User: The target is the two-component system cell cycle response regulator DivK.

Target sequence: MRKILVIEDNESNMKLASFLLENAGYLVLKATDAELGIELAIKEQPDLILMDVQLPGVDGLQATRVLKENPLTKQIHIIAMTALVMAGDREKIMDAGCNG

Starting nanobody, numbered sequentially: QVQLQESGGGLVQPGGSLRLSCAASGRISSEYNMSWFRQAPGKEREFVAVALADGGKVFYADSVQGRFTVSRDDAKNTVYLQMNSLKPEDTAVYYCAIFRLWEILLLFDYWGQGTQVTVSA

Predicted starting complex, target first:
Amino acid sequence: MRKILVIEDNESNMKLASFLLENAGYLVLKATDAELGIELAIKEQPDLILMDVQLPGVDGLQATRVLKENPLTKQIHIIAMTALVMAGDREKIMDAGCNG
Amino acid sequence: QVQLQESGGGLVQPGGSLRLSCAASGRISSEYNMSWFRQAPGKEREFVAVALADGGKVFYADSVQGRFTVSRDDAKNTVYLQMNSLKPEDTAVYYCAIFRLWEILLLFDYWGQGTQVTVSA
Repeated sequence: MRKILVIEDNESNMKLASFLLENAGYLVLKATDAELGIELAIKEQPDLILMDVQLPGVDGLQATRVLKENPLTKQIHIIAMTALVMAGDREKIMDAGCNG
Repeated sequence: QVQLQESGGGLVQPGGSLRLSCAASGRISSEYNMSWFRQAPGKEREFVAVALADGGKVFYADSVQGRFTVSRDDAKNTVYLQMNSLKPEDTAVYYCAIFRLWEILLLFDYWGQGTQVTVSA
């Protein structure tokens, strides 16, 4: 069973993402901020990370860069949750090194 | 190309009710899930409710559970949101969105323009 780490600070958006992914048969790991997300990525070695690019503080784009630069996590694919953002934000997401 | 048009927003007193609707124009398949999101000023857009295509299952954010009811009319390609017991915290622009689940990609294929809901004394 594939493990997916979802990094999302909004309780409602986390609930939706978890519901959809669990219904599709994935094991979901949840992080409510970027710092916890980085910690769980190292500790749990998920197969995939879904990153909310709207995270407050150290935003999701910066967290993506950190994960891609860390030897322990750089191999993990990171997919931005871009459906919640305007089209222009896609370029910012790609510049931060998101895989999709 | 599909276009989504929300309607039914407005100004209402706390405790009041509104019914939002969102009609899809163009051809959409019965595979689309239909959902509502909202965005208050200075906040990120957040999930409110979804009516799944398969089996008609509905799912709600905790903040609206028991107060809001989502439904869909597939013959009209329309999703509704009945909003009861409205609170000032429900003030936001409400968007409808439709999507198909593509394995691990949580991408919403189409978004509406939004309708303003304001709850104030």

Structures and binding changes here are all predictions, not measurements. What does F59->V do?

Advisor: F59->V is predicted to strengthen binding and becomes the reference. In the binder's CDR2, phenylalanine lies against target K15 and F19, while valine keeps only F19. Binder D62 also stops packing against K15. A smaller hydrophobic side chain may fit better, though lost contacts alone don't explain the gain.

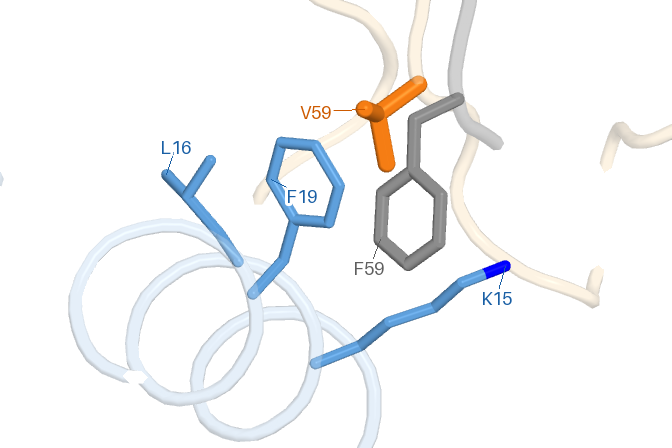
F59->V near target K15, L16 and F19, with the old side chain gray, the new one orange and target residues blue. The close-ups each come from a single predicted structure, whose polar contacts are dashed; a bond that most other predictions lack is treated as absent in the text.

User: What about L107->D in CDR3?

Advisor: Predicted binding is unchanged, so the swap is dropped. Leucine grazes target T82, whereas D107 and binder L106 both form backbone hydrogen bonds with it. Binder L105 replaces L106 against target L50, and binder I104 loses target Y26 and L48, so gains and losses may cancel.

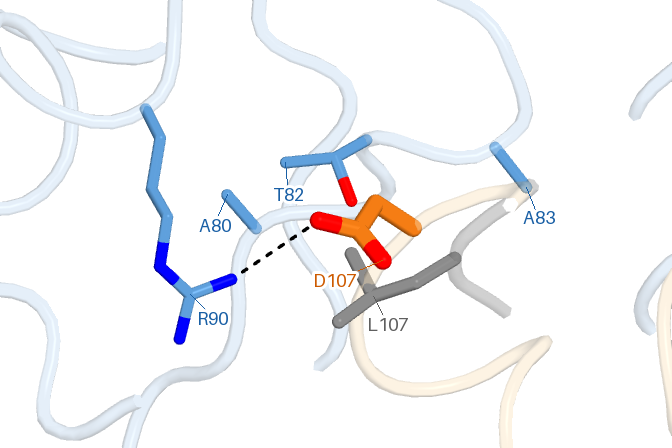
L107->D with target A80, T82, A83 and R90.

User: And L101->I?

Advisor: It ranks level with the reference, which stays. Either isomer at this CDR3 position only brushes target L20.

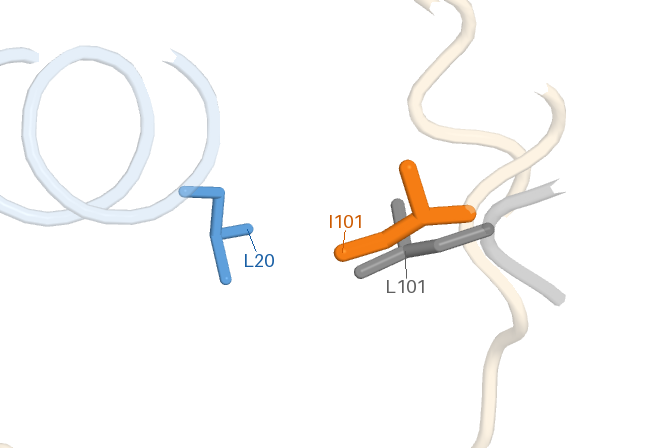
L101->I beside target L20.

User: How does L52->Y + L101->T + I104->V + L106->T fare?

Advisor: This design ranks far lower, and its pose shifts. Binder L106 had nestled against target A17, L20, L50 and M81, with a backbone hydrogen bond to A83; threonine merely skims L84. Binder position 104 trades target Y26, L48 and I79 for L20 and L21. T101 has no stable contact, while Y52 in CDR2 keeps target F19. Polar threonine plausibly suits the hydrophobic site at 106 poorly, but no swap is isolated.

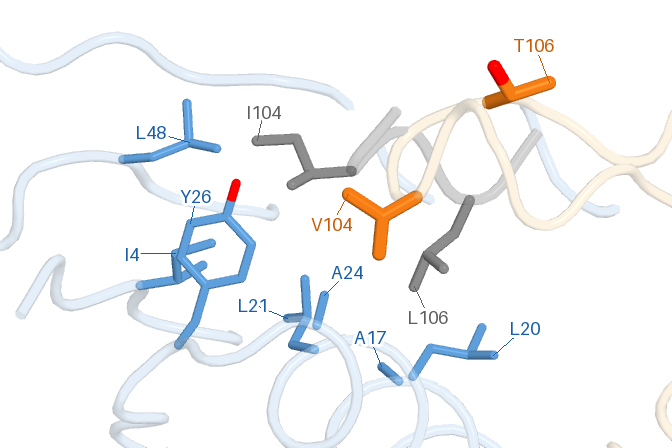
I104->V + L106->T among target A17, L20, L21, Y26 and L48.

User: What happens with I104->P?

Advisor: Predicted binding holds steady, and the reference keeps isoleucine. Proline retains target L48 but gives up Y26 and I79. Its rigidity might compensate for the reduced packing.

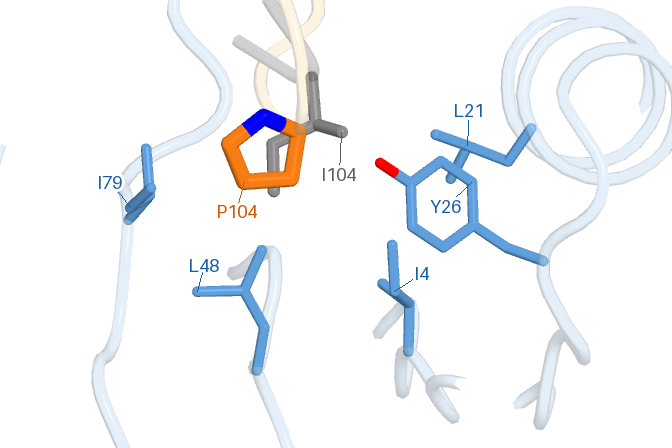
I104->P near target Y26, L48 and I79.

User: And I104->P + L106->I?

Advisor: The pair ties with the reference in silico and is not kept. Proline again holds only target L48. I106 retains target A17 and L20 but loses L50, M81 and the A83 hydrogen bond, while binder F108 gains target L84. Covering A17 and L20 may be enough at 106.

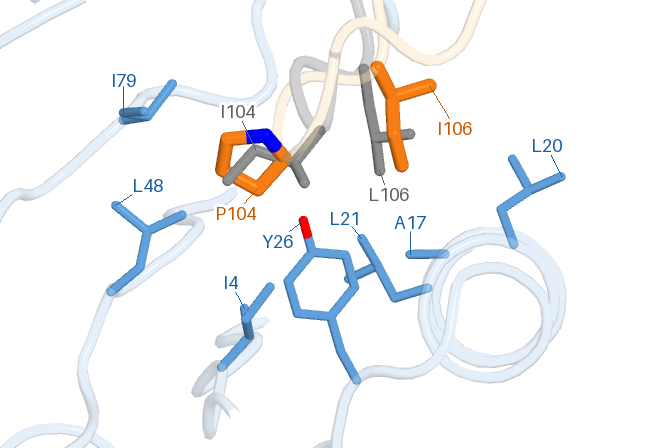
I104->P + L106->I with target A17, L20, Y26, L48 and I79.

User: What does L107->Y do?

Advisor: The ranking is about the same, so leucine stays. Tyrosine also makes only glancing contact with target T82, and its ring finds no added packing.

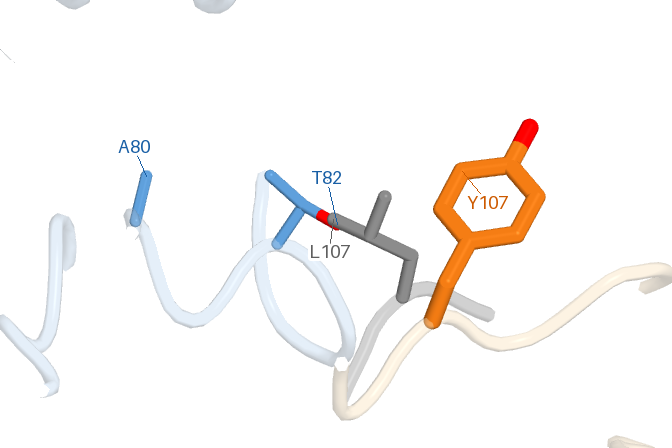
L107->Y near target A80 and T82.

User: How about L52->F?

Advisor: Predicted binding is unchanged, as is the reference. Phenylalanine keeps target F19 and also reaches L20, without evident benefit.

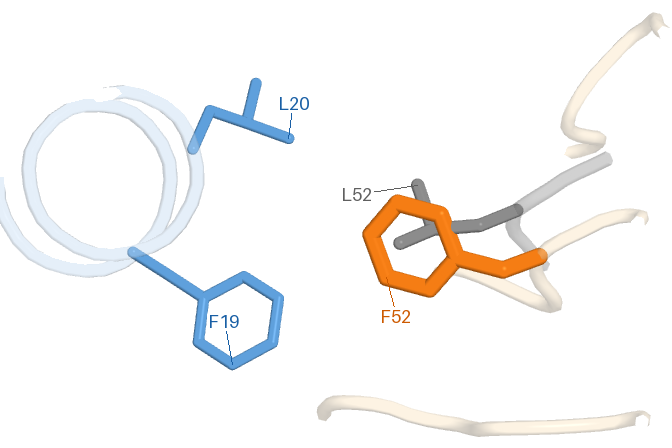
L52->F beside target F19 and L20.

User: And L52->I?

Advisor: It ranks alongside the reference, so L52 remains. Isoleucine rests on target F19 as leucine does, suggesting that this position accepts several hydrophobic shapes.

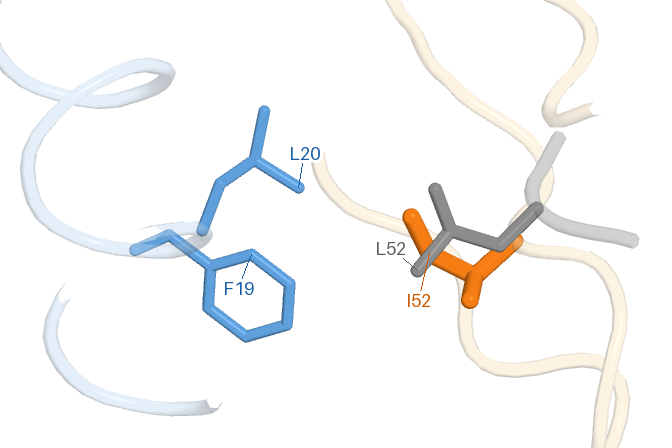
L52->I with target F19 and L20.

User: What comes of E103->G + I104->P?

Advisor: This design outperforms the reference in silico and replaces it. In CDR3, E103 has no lasting contact, while glycine lightly meets target Y26. P104 holds target Y26 and L48 but not I79, and binder L106 loses target L50. Proline alone is neutral, which points to glycine, by itself or with proline. It may help the loop turn, or removing the charge may suit these hydrophobic surroundings.

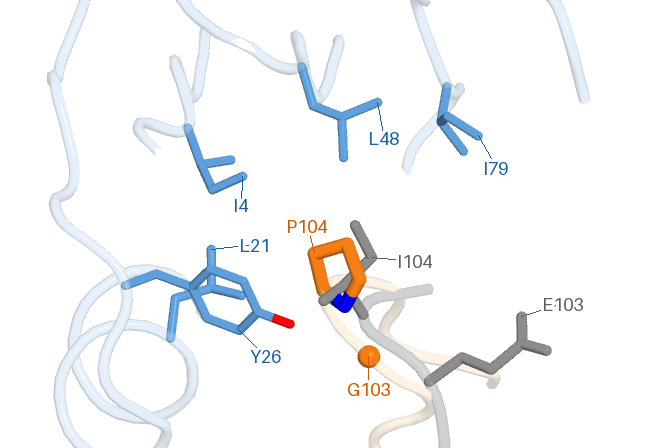
E103->G + I104->P near target Y26, L48 and I79.

User: What about F99->L + G103->Y?

Advisor: Predicted binding is reduced. In CDR3, F99 spans target L16 and L20, but leucine reaches only L20. Y103 lies against target L20, L21, A24 and Y26 and hydrogen-bonds to the L20 backbone, while binder P104 loses Y26. Binder F108 gains target L16, and binder W111 bonds to the target A83 backbone. These additions apparently fail to offset the losses, though either swap could be responsible.

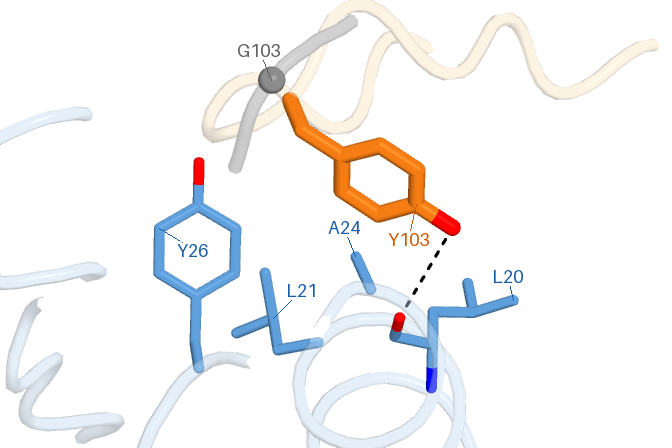
G103->Y among target L20, L21, A24 and Y26.

User: How does D109->L do?

Advisor: It is predicted to weaken binding greatly. This CDR3 aspartate has no stable target contact; leucine just grazes target L84 and V85, and binder P104 loses target Y26. Those changes hardly explain so large a drop. Aspartate may support the loop's shape.

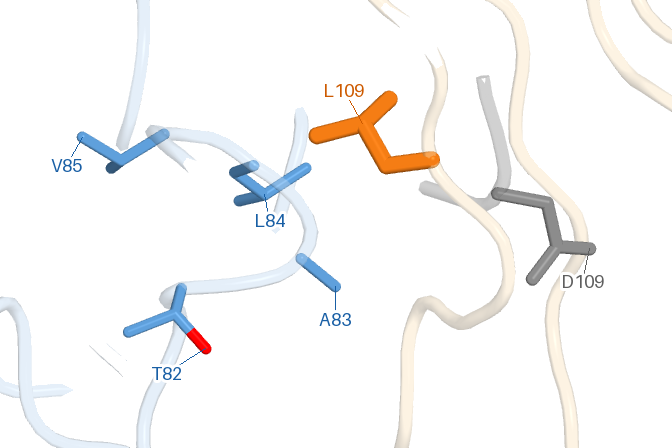
D109->L near target T82, A83, L84 and V85.

User: And L106->I alone?

Advisor: Predicted binding is unchanged, so the swap is set aside. In this reference L106 contacts target L20, and isoleucine adds A17 with similar hydrophobic chemistry.

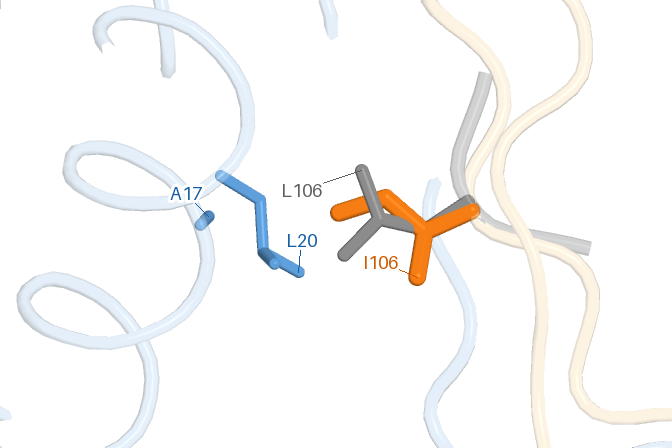
L106->I beside target A17 and L20.

User: What does F99->R + G103->V do?

Advisor: It underperforms by a wide margin in silico. Arginine loses target L16 and L20, and valine finds no steady partner. Binder P104 leaves target Y26 and L48, although binder V50 gains L16. A charge probably suits the leucine patch poorly, but valine could also disturb the loop.

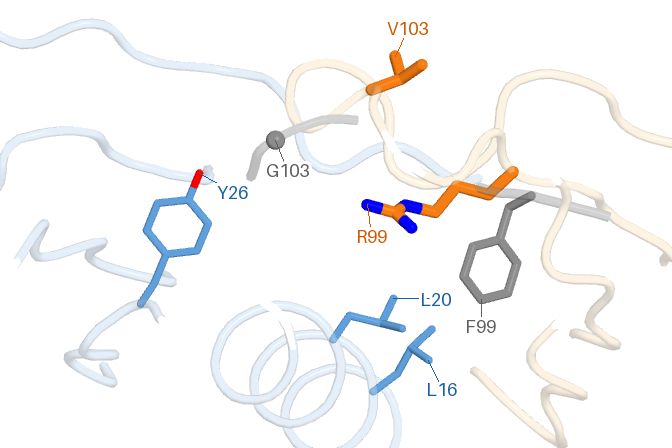
F99->R + G103->V with target L16, L20 and Y26.

User: How about S29->L + F108->D?

Advisor: The design ranks lower, with a shifted pose. Position 29 in CDR1 has no steady contact either way. In CDR3, aspartate forfeits phenylalanine's packing against target A83. Binder E44 and L106 stop packing against target N10 and L20, while binder V50, V59 and F99 gain target L16, K15 and L84, respectively. Losing the ring is the likelier cause, though it is not isolated.

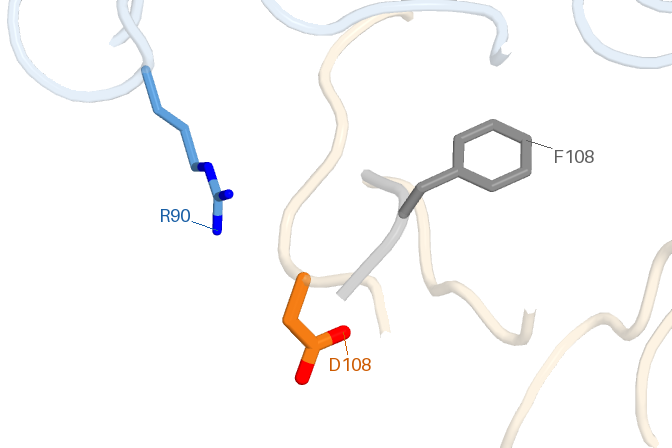
F108->D near target R90, with the old binder laid onto the new pose.

User: And L52->I + G103->L + P104->F + L105->M?

Advisor: Together they are predicted to weaken binding. L103 has no stable contact, and F104 exchanges target Y26 and L48 for a faint touch on L50. M105 keeps target I79, and I52 settles against target F19. Binder F37 gains target L84, but binder L106 loses target L20. Bulk in place of the glycine-proline pair may unseat the loop.

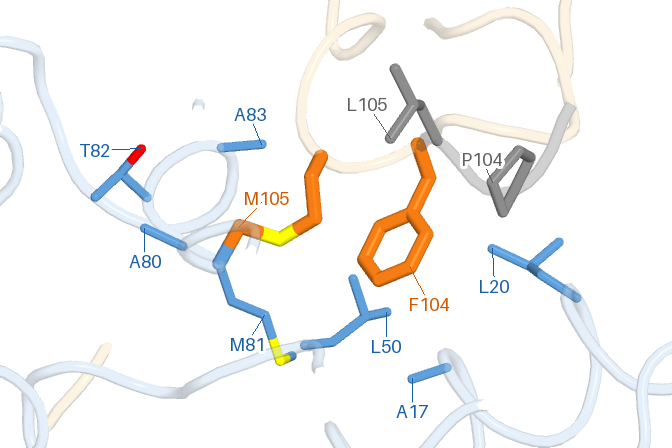
P104->F + L105->M near target A17, L20, L50 and M81, with the old binder overlaid on the new pose.

User: What happens with V59->I + G103->K + L105->S + F108->R?

Advisor: Predicted binding is sharply reduced, and the pose moves. I59 adds target L16 to F19, but K103, S105 and R108 hold nothing steadily, giving up target I79 and A83. Binder P104 loses target Y26 and L48, and binder L106 loses target L20. The loop has probably become too polar for this surface, though no single swap can be blamed.

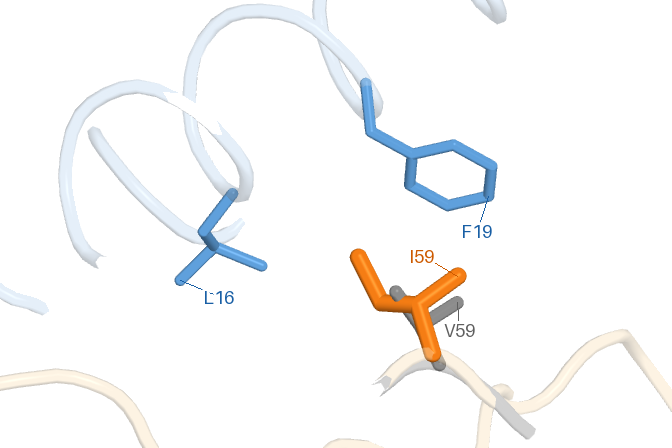
V59->I beside target L16 and F19, with the old binder superimposed on the new pose.

User: What about D54->N + K57->T + L101->M + L106->I?

Advisor: Predicted binding is improved, making this the reference. In CDR2, position 54 still lacks a steady contact, and 57 moves its light touch from target N23 to F19. M101 packs against target L20, where leucine only skimmed L20, L21 and A24. I106 adds target A17 but is neutral alone, so the other swaps seem necessary. Flexible methionine may fit better, although removing the CDR2 charges could also matter.

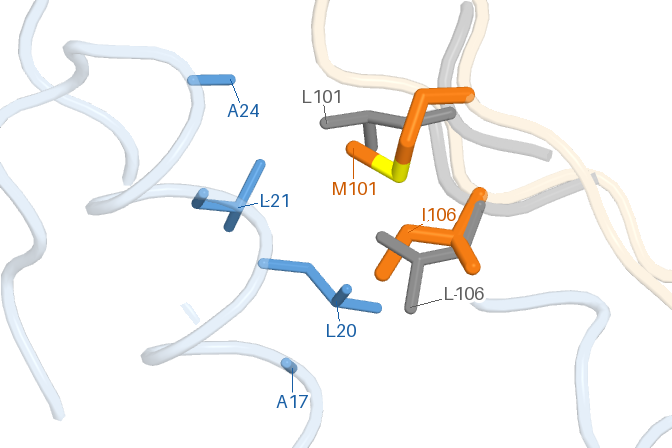
L101->M + L106->I with target A17, L20, L21 and A24.

User: Which design is best overall, and what does this target want?

Advisor: The best carries D54->N + K57->T + F59->V + L101->M + E103->G + I104->P + L106->I. It ranks far higher than the start, with moderate confidence in its predicted interface.

Final sequence: QVQLQESGGGLVQPGGSLRLSCAASGRISSEYNMSWFRQAPGKEREFVAVALANGGTVVYADSVQGRFTVSRDDAKNTVYLQMNSLKPEDTAVYYCAIFRMWGPLILFDYWGQGTQVTVSA

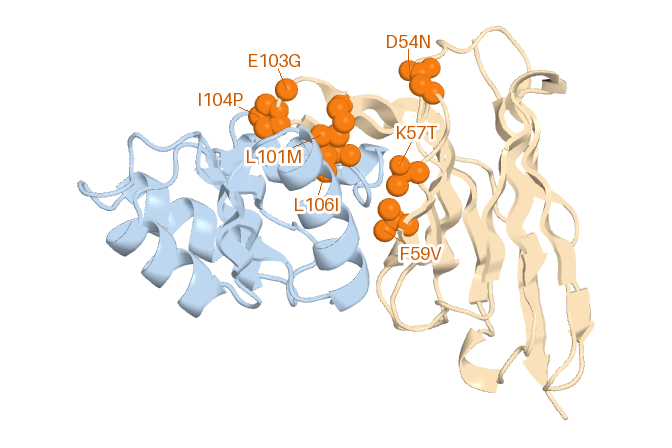
The final complex, with the target pale blue, the binder pale orange and changed side chains as orange spheres.

The predictions favor a hydrophobic CDR3: F99 and M101 on target L20, leucine or isoleucine at 106 by target A17 and L20, L105 on target I79, and F108 on target A83. They favor glycine at 103 beside P104, which meets target Y26 and L48. Against target F19, valine beats phenylalanine at binder position 59, while 52 accepts leucine, isoleucine or phenylalanine.

The framework contacts are never varied. Binder F37 and F47 cover target L16, binder residues 44 to 47 supply hydrogen bonds to target N10 and N13, and binder D62 forms a salt bridge with target K15.

The predictions disfavor leucine in place of binder D109, despite that aspartate's lack of contacts. On the evidence of combined swaps only, they also disfavor polar or charged side chains at 99, 105, 106 and 108, and bulky replacements for the glycine-proline pair.